Target, a DUF721 domain-containing protein: MRRKNTQRLAEVLDEVLKNQQLRGKLNETAAIRLWPEVVGKALAEHTDNLYFKHSVLHVHVKSAIIRNELMLIRPQLLKRLNEKIGSQAVKNIMLH

Starting binder, a nanobody (VHH): EVQLVESGGGLVQAGGSLRLSCVASGITPDEFGLAWYRQPPGNERDWVATIYGEYVIEADSVKGRFTVSRDNAKNTLYLQMNSLEPEDTATYYCWDINHAIWGQGTLVTVSS

Here is the predicted structure of the unmutated complex.
Amino acid sequence: MRRKNTQRLAEVLDEVLKNQQLRGKLNETAAIRLWPEVVGKALAEHTDNLYFKHSVLHVHVKSAIIRNELMLIRPQLLKRLNEKIGSQAVKNIMLH
Amino acid sequence: EVQLVESGGGLVQAGGSLRLSCVASGITPDEFGLAWYRQPPGNERDWVATIYGEYVIEADSVKGRFTVSRDNAKNTLYLQMNSLEPEDTATYYCWDINHAIWGQGTLVTVSS
Repeated sequence: MRRKNTQRLAEVLDEVLKNQQLRGKLNETAAIRLWPEVVGKALAEHTDNLYFKHSVLHVHVKSAIIRNELMLIRPQLLKRLNEKIGSQAVKNIMLH
Repeated sequence: EVQLVESGGGLVQAGGSLRLSCVASGITPDEFGLAWYRQPPGNERDWVATIYGEYVIEADSVKGRFTVSRDNAKNTLYLQMNSLEPEDTATYYCWDINHAIWGQGTLVTVSS
């Protein structure tokens, strides 16, 4: 009896999915580690409590003026962050 | 130590032009963000324009009239203000995004 192509395809798809999940977690960790390089060391000291949820990087900023400035440049922050990661891992940045 | 010094403010008639300068010292080449704010008399400080690397954005109220630029060799941020209106009367401040510091401000008065 010839083996079924559906069983082999399922095995390949499972390995691809596992590799994508691991790569996703590594990219999330990199995004948090690279934040100071993207915004600069001095500004990074005004941000805290960085975490990922559903491909969104969440950043807490106590200063309203700094938060507003980060919001204004958010498209460039997102672009630079993903460039440094080497993938489109970050879909958005949410500032609190 | 980072310091910001604004200059170029003054009295100008409506419809006129001014160019403001903000000279930054202590900034390194890897620091990317400077902005202009203004504070009208008796009011809160309002955002005018930001430059971050090559990225430039202006407030809607000044878009088309004000142009922000920088000279990295001189560590100087410029604000070219054209078609000035009395509502543009304010103290204009330079803001360093990366170090979270303000300049001393330069006063712009637009007479009708």

All structures and outcomes here were computed, and none rests on measured binding. Numbering runs sequentially along each chain, without an antibody scheme.

The site was helical and largely hydrophobic, with target V38, V39, A42, L43 and H46 in one stretch and I65, I66, L70, L72, I73 and L77 in another, interspersed with the polar E69, Q76 and R80. The starting nanobody set CDR2 against target I73 to R80, CDR3 against L43 and I66, and its framework against I65 and L72. Binder Y37 and T50 hydrogen-bonded to target E69. Each variant was compared with its parent sequence, the best design up to that point.

## Variant 1: F32L/A35G/Y52F

Binder F32 lay against target R80, and A35 grazed E69. Binder Y52 contacted target I73, Q76, L77 and R80 and hydrogen-bonded to the V38 backbone. The mutations were predicted to destabilize the complex severely. No reliable pose emerged, so contacts could not explain the loss.

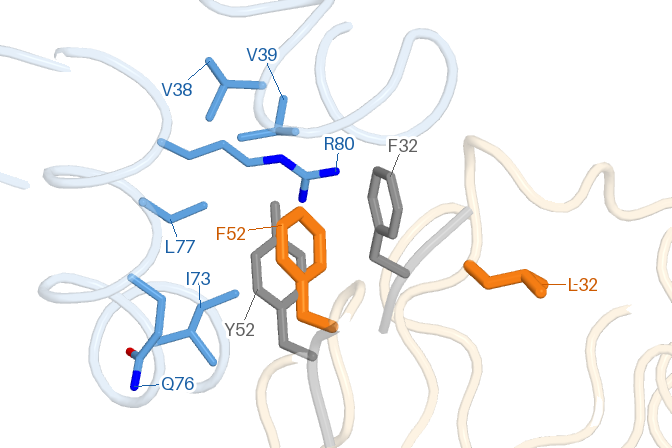
Y52F and F32L near target V38, I73 and R80, with old side chains gray, new ones orange and target residues blue. In every panel, a dashed line is a polar contact in that particular model; the text goes by what most predictions agree on, which may be fewer bonds.

## Variant 2: Y52F/G53K/Y55N

Here Y52F came with mutations of binder G53, which had no lasting contact, and Y55, which rested on target I73 and Q76. This combination was predicted to destabilize the complex, and its placement was uncertain. A lysine near target R80 or the loss of the Y55 ring might have hurt, but neither was tested alone.

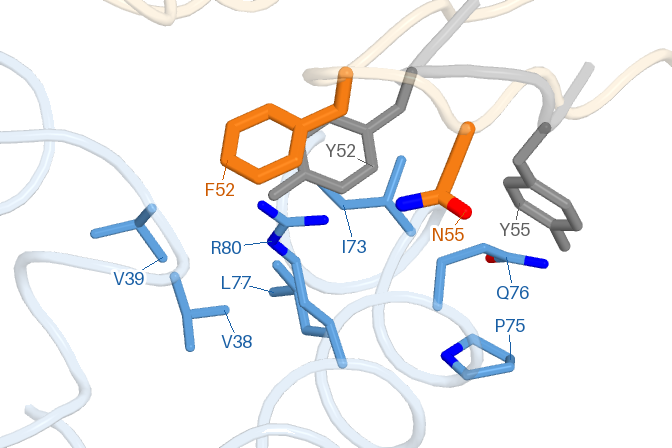
Y52F and Y55N beside target I73, Q76 and R80.

## Variant 3: G53E/I97L/A100V

Binder G53 had no steady partner, I97 touched target L43 and E69, and A100 touched I66. Predicted to stabilize the complex, this variant became the parent sequence.

Binder E53 formed a salt bridge with target R80, L97 added I73, and V100 spanned L43, H46 and I66. Fuller hydrophobic packing and a complementary charge probably outweighed the contacts lost by binder Y37, Y52 and H99.

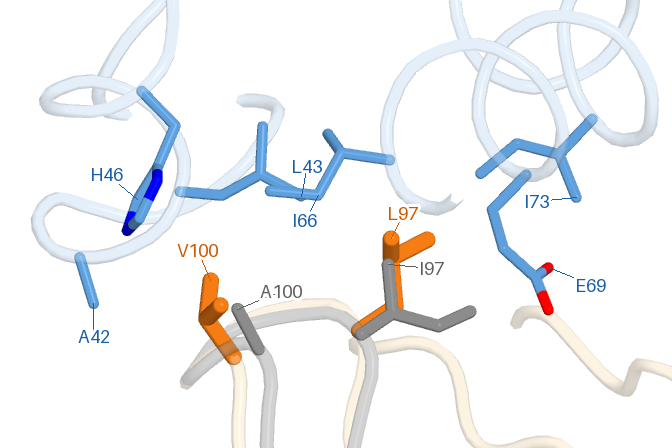
A100V and I97L among target L43, H46, I66, E69 and I73.

## Variant 4: I57Y

Binder I57, in CDR2, only brushed target L72. Tyrosine there was predicted to stabilize the complex and was carried forward.

Its ring lay against target L72 and I73, and it hydrogen-bonded to Q76. Binder Y37 regained target I65, while Y52 lost its bond to V38 and Y55 lost I73. The gain belonged to this one mutation, probably because tyrosine offered both the reach to cover the helix and a polar tip.

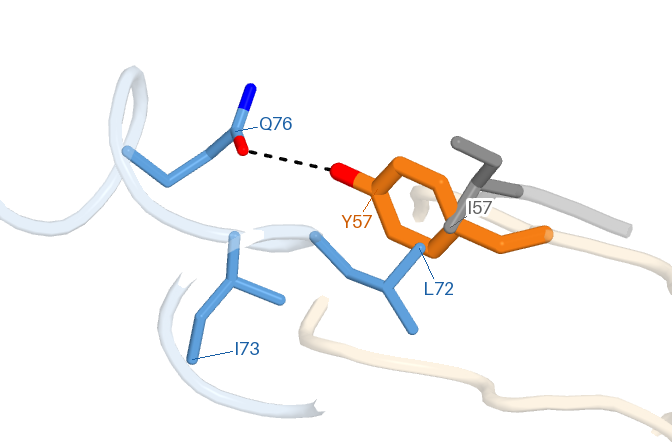
I57Y with target L72, I73 and Q76.

## Variant 5: Y52N

In the parent sequence, the ring of binder Y52 sat on target I73 and Q76. Replacing it with asparagine was predicted to destabilize the complex greatly.

The nanobody adopted a different pose, with N52 contacting target V39 and G40 and hydrogen-bonding to the V38 and V39 backbone. Those bonds apparently could not substitute for a large ring against the helix.

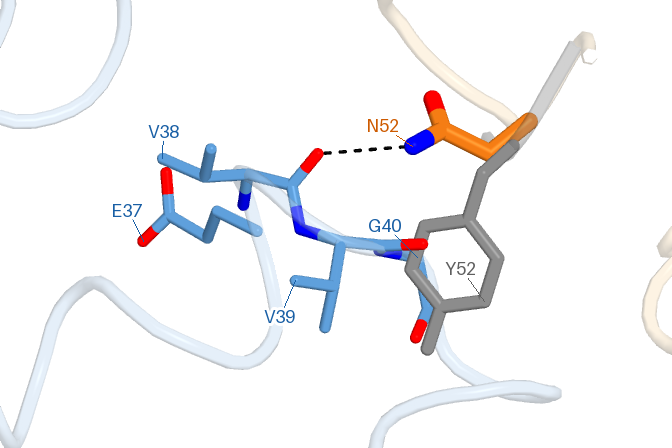
Y52N near target E37, V38, V39 and G40, with the old binder superposed on the new pose.

## Variant 6: E53N/Y55R/L97Y

Binder E53 only skimmed target Q76 and R80 in this parent, Y55 leaned on Q76, and L97 met L43 and E69. Strong destabilization of the complex was predicted, with no dependable pose. Possible causes were a more positive CDR2 near target R80 and a hydroxyl forced into largely nonpolar surroundings.

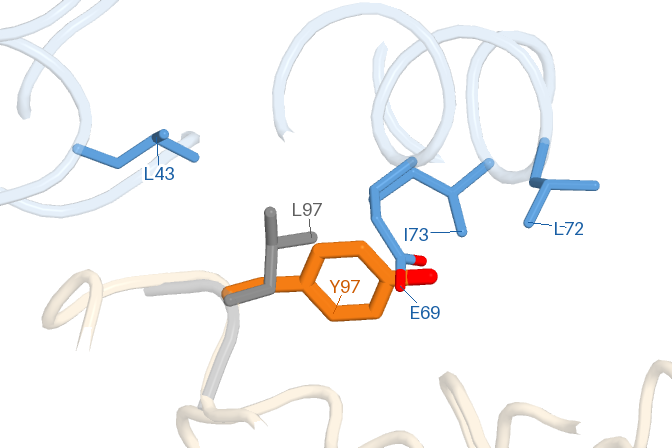
L97Y near target L43, E69, L72 and I73, with the variant superposed on the earlier pose.

## Variant 7: L34M/N98F/H99N

Binder L34 made no persistent contact, and H99 scarcely reached target A42. Binder N98 hydrogen-bonded to the target V39 backbone and, through its own main chain, to that of L43. Together the mutations were predicted to stabilize the complex, and all were kept.

Binder F98 packed against target V39 and L43, while M34 and N99 gained nothing. Elsewhere, binder E31 formed a salt bridge with target R80, and V100 lost I66. Covering hydrophobic surface with phenylalanine seemed the likeliest benefit, though it was not isolated.

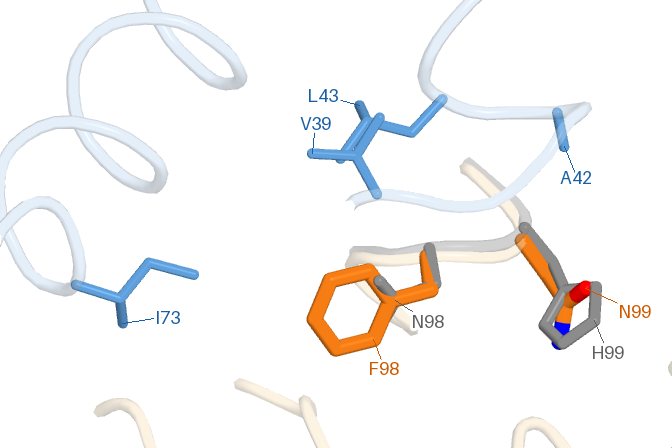
N98F and H99N beside target V39, A42, L43 and I73.

## Variant 8: E31D/Y55D/L97F

Binder E31 packed and paired with target R80, Y55 touched Q76, and L97 touched L43 and E69. The predicted stability of the complex was essentially unchanged, and the parent sequence stayed.

Binder D31 kept the salt bridge, E53 added another to target R80, and D55 hydrogen-bonded to Q76. Binder F97 additionally reached target V39, L70 and I73, but W95 lost I65 and I66, and Y57 lost a bond to the L72 backbone. The gains and losses may have cancelled.

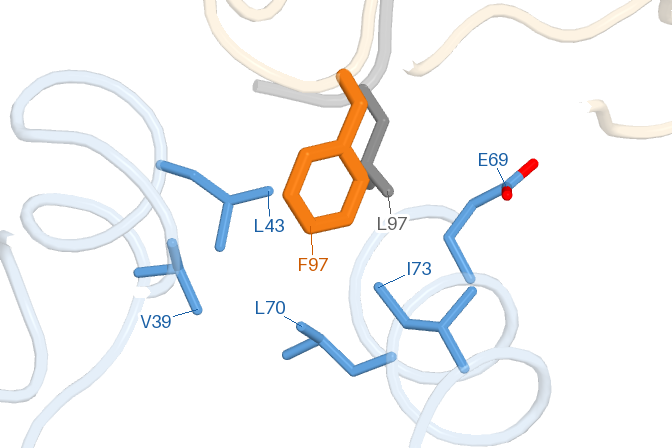
L97F among target V39, L43, E69, L70 and I73.

## Variant 9: E31L/Y55P/Y57E

Binder E31 paired with target R80, Y55 contacted Q76, and Y57 covered L72 and I73 while bonding to the L72 backbone. These mutations were predicted to destabilize the complex.

Binder L31 made only glancing contacts, P55 had no steady partner, and E57 retained just the packing against target L72. Losing a salt bridge and two rings probably cost more than new contacts elsewhere returned.

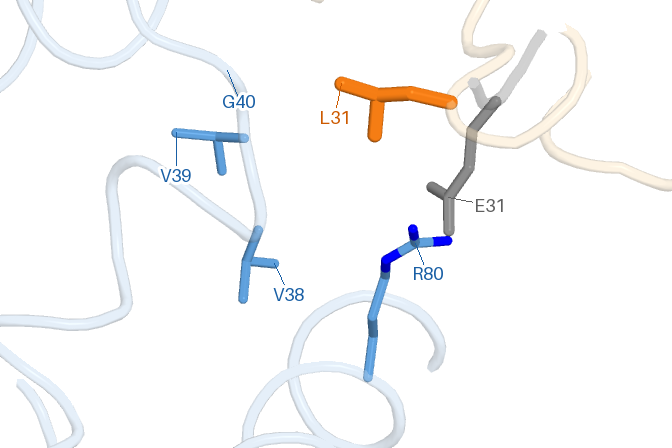
E31L near target V38, V39, G40 and R80.

## Variant 10: P29I/G33A/Y52F

Neither P29 nor G33 in binder CDR1 held a target contact, whereas Y52 lay on target I73 and Q76. The variant was predicted to stabilize the complex and took over as the parent sequence.

Binder F52 kept both partners and added target R80, A33 grazed I73, and I29 remained uninvolved. Binder E53 packed against target Q76 and replaced E31 as the partner of R80, while Y57 lost I73. The hydroxyl at binder position 52 thus appeared dispensable here, suggesting that variants 1 and 2 suffered from their other mutations or their different background.

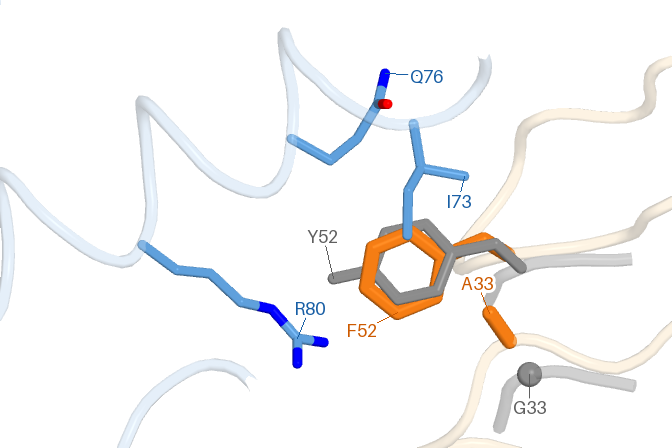
Y52F and G33A with target I73, Q76 and R80.

## Variant 11: Y57F/L97I/F98N

Binder Y57 hydrogen-bonded to target Q76 and the L72 backbone, L97 contacted L43, I66 and E69, and F98 now covered V39, L43, I73 and L77. The prediction was that the mutations destabilized the complex.

Binder F57 still touched target L72 but made neither bond, and I97 kept only E69. Binder N98 preserved a main-chain bond to target L43, which F98 also made, without the packing. Any of these losses could have contributed.

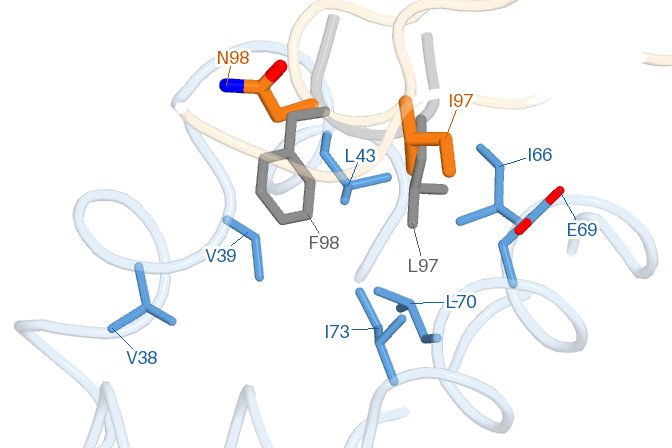
F98N and L97I near target V39, L43, I66, E69 and I73.

## Variant 12: A35H/F52Y/N99Y

Binder A35 and N99 lightly touched target E69 and A42, respectively, and F52 contacted I73, Q76 and R80. This set was predicted to destabilize the complex sharply and gave no trustworthy pose. Since earlier parents had accommodated Y52, suspicion fell more on the added bulk at binder position 35 or 99.

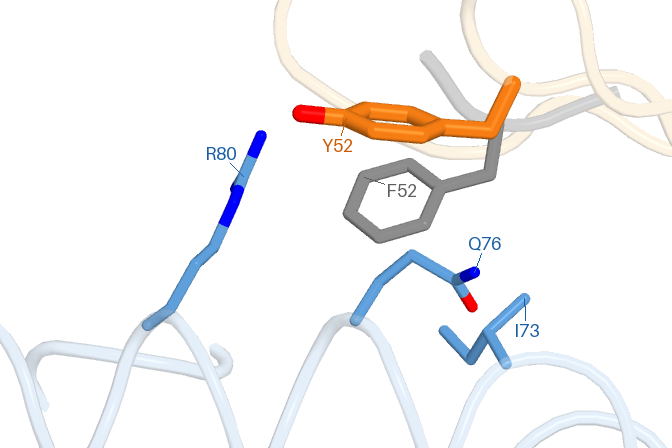
F52Y near target I73, Q76 and R80, with the variant overlaid on the earlier pose.

## Variant 13: T50S/L97I/F98Y

Binder T50 hydrogen-bonded to target E69, while L97 and F98 covered the hydrophobic patch around target L43. The substitutions, all conservative, were predicted to destabilize the complex.

Binder S50 kept its bond, but I97 lost target I66, and Y98 packed against V39 and G40, giving up its packing with L43, I73 and L77. The patch seemed sensitive to side-chain branching, an added hydroxyl, or both.

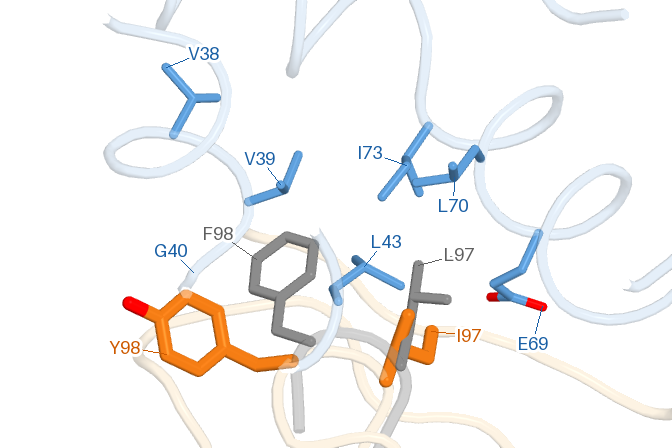
F98Y and L97I beside target V39, G40, L43, E69 and I73.

## Variant 14: A35R/T50L/V100M

Binder A35 sat at the edge of target E69, T50 bonded to it, and V100 contacted L43, H46 and I66. The mutations were predicted to destabilize the complex heavily, leaving no well-defined pose. Leucine could not supply the threonine's hydrogen bond, and arginine may have been too large for position 35 despite its complementary charge.

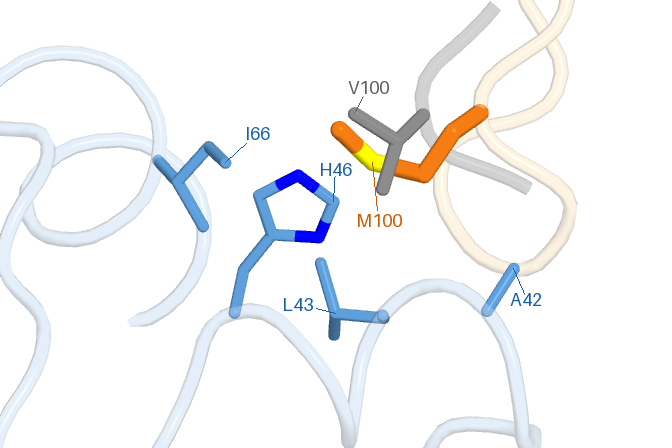
V100M with target A42, L43, H46 and I66.

## Variant 15: V56T

Binder V56, in CDR2, had no consistent target contact. Threonine was predicted to leave the complex about as stable as before and was not adopted. It found no partner either, which probably explained the indifference.

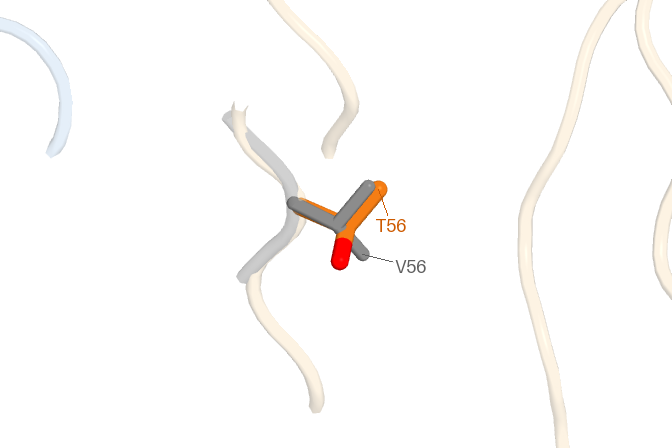
V56T, with no target residue near enough to draw.

## Variant 16: A33E/F52L/L97F

Binder A33 brushed target I73, F52 met I73, Q76 and R80, and L97 met L43, I66 and E69. A large destabilization of the complex was predicted.

Binder E33 packed against target I73 but brought its negative charge close to E69. Binder L52 lost target R80, Y57 lost L72, and F97 made the same contacts as in variant 8. Because that variant had tolerated F97, charge repulsion and the missing ring at position 52 were the likelier causes.

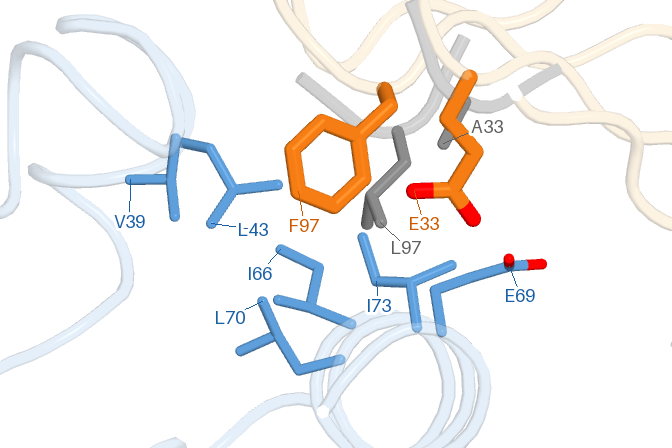
L97F and A33E among target V39, L43, E69, L70 and I73.

## The resulting design

The best design was variant 10: EVQLVESGGGLVQAGGSLRLSCVASGITIDEFAMAWYRQPPGNERDWVATIFEEYVYEADSVKGRFTVSRDNAKNTLYLQMNSLEPEDTATYYCWDLFNVIWGQGTLVTVSS

It carried P29I/G33A/L34M/Y52F/G53E/I57Y/I97L/N98F/H99N/A100V. Together these mutations were predicted to stabilize the complex greatly relative to the start, and the interface was modelled with confidence.

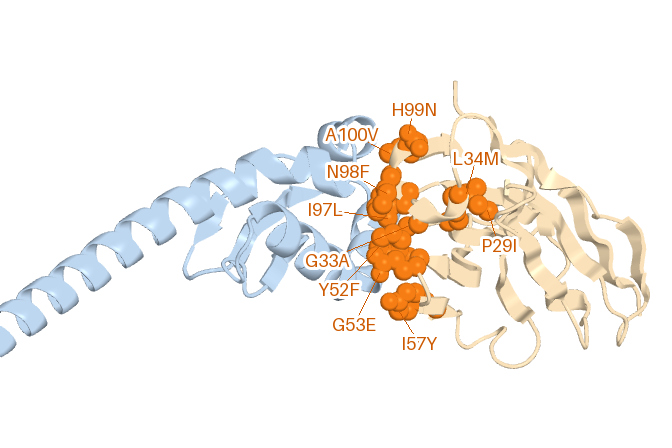
The whole final complex, with the target pale blue, the binder pale orange and side chains that differ from the start as orange spheres.

## What the target wanted

The predictions favored a hydrophobic CDR3, with binder L97, F98 and V100 covering the patch formed by target V39, L43, I66, I73 and L77. Binder W95 and W102 against target I65, and W47 against L72, completed the packing but were never varied.

In CDR2, they favored an aromatic ring at binder position 52 over target I73 and Q76, and a tyrosine at 57 that could both pack and hydrogen-bond along the helix. The best designs offered target R80 an acidic partner from binder position 31 or 53, and gave target E69 hydroxyl partners in binder Y37 and T50.

The clearest thing to avoid was trading the ring at binder position 52 for a small polar side chain. Combined mutations also argued, less directly, against an acid at 33 near target E69, replacing binder A35, losing the tyrosine at 57, and putting isoleucine at 97 or polar groups at 97 and 98.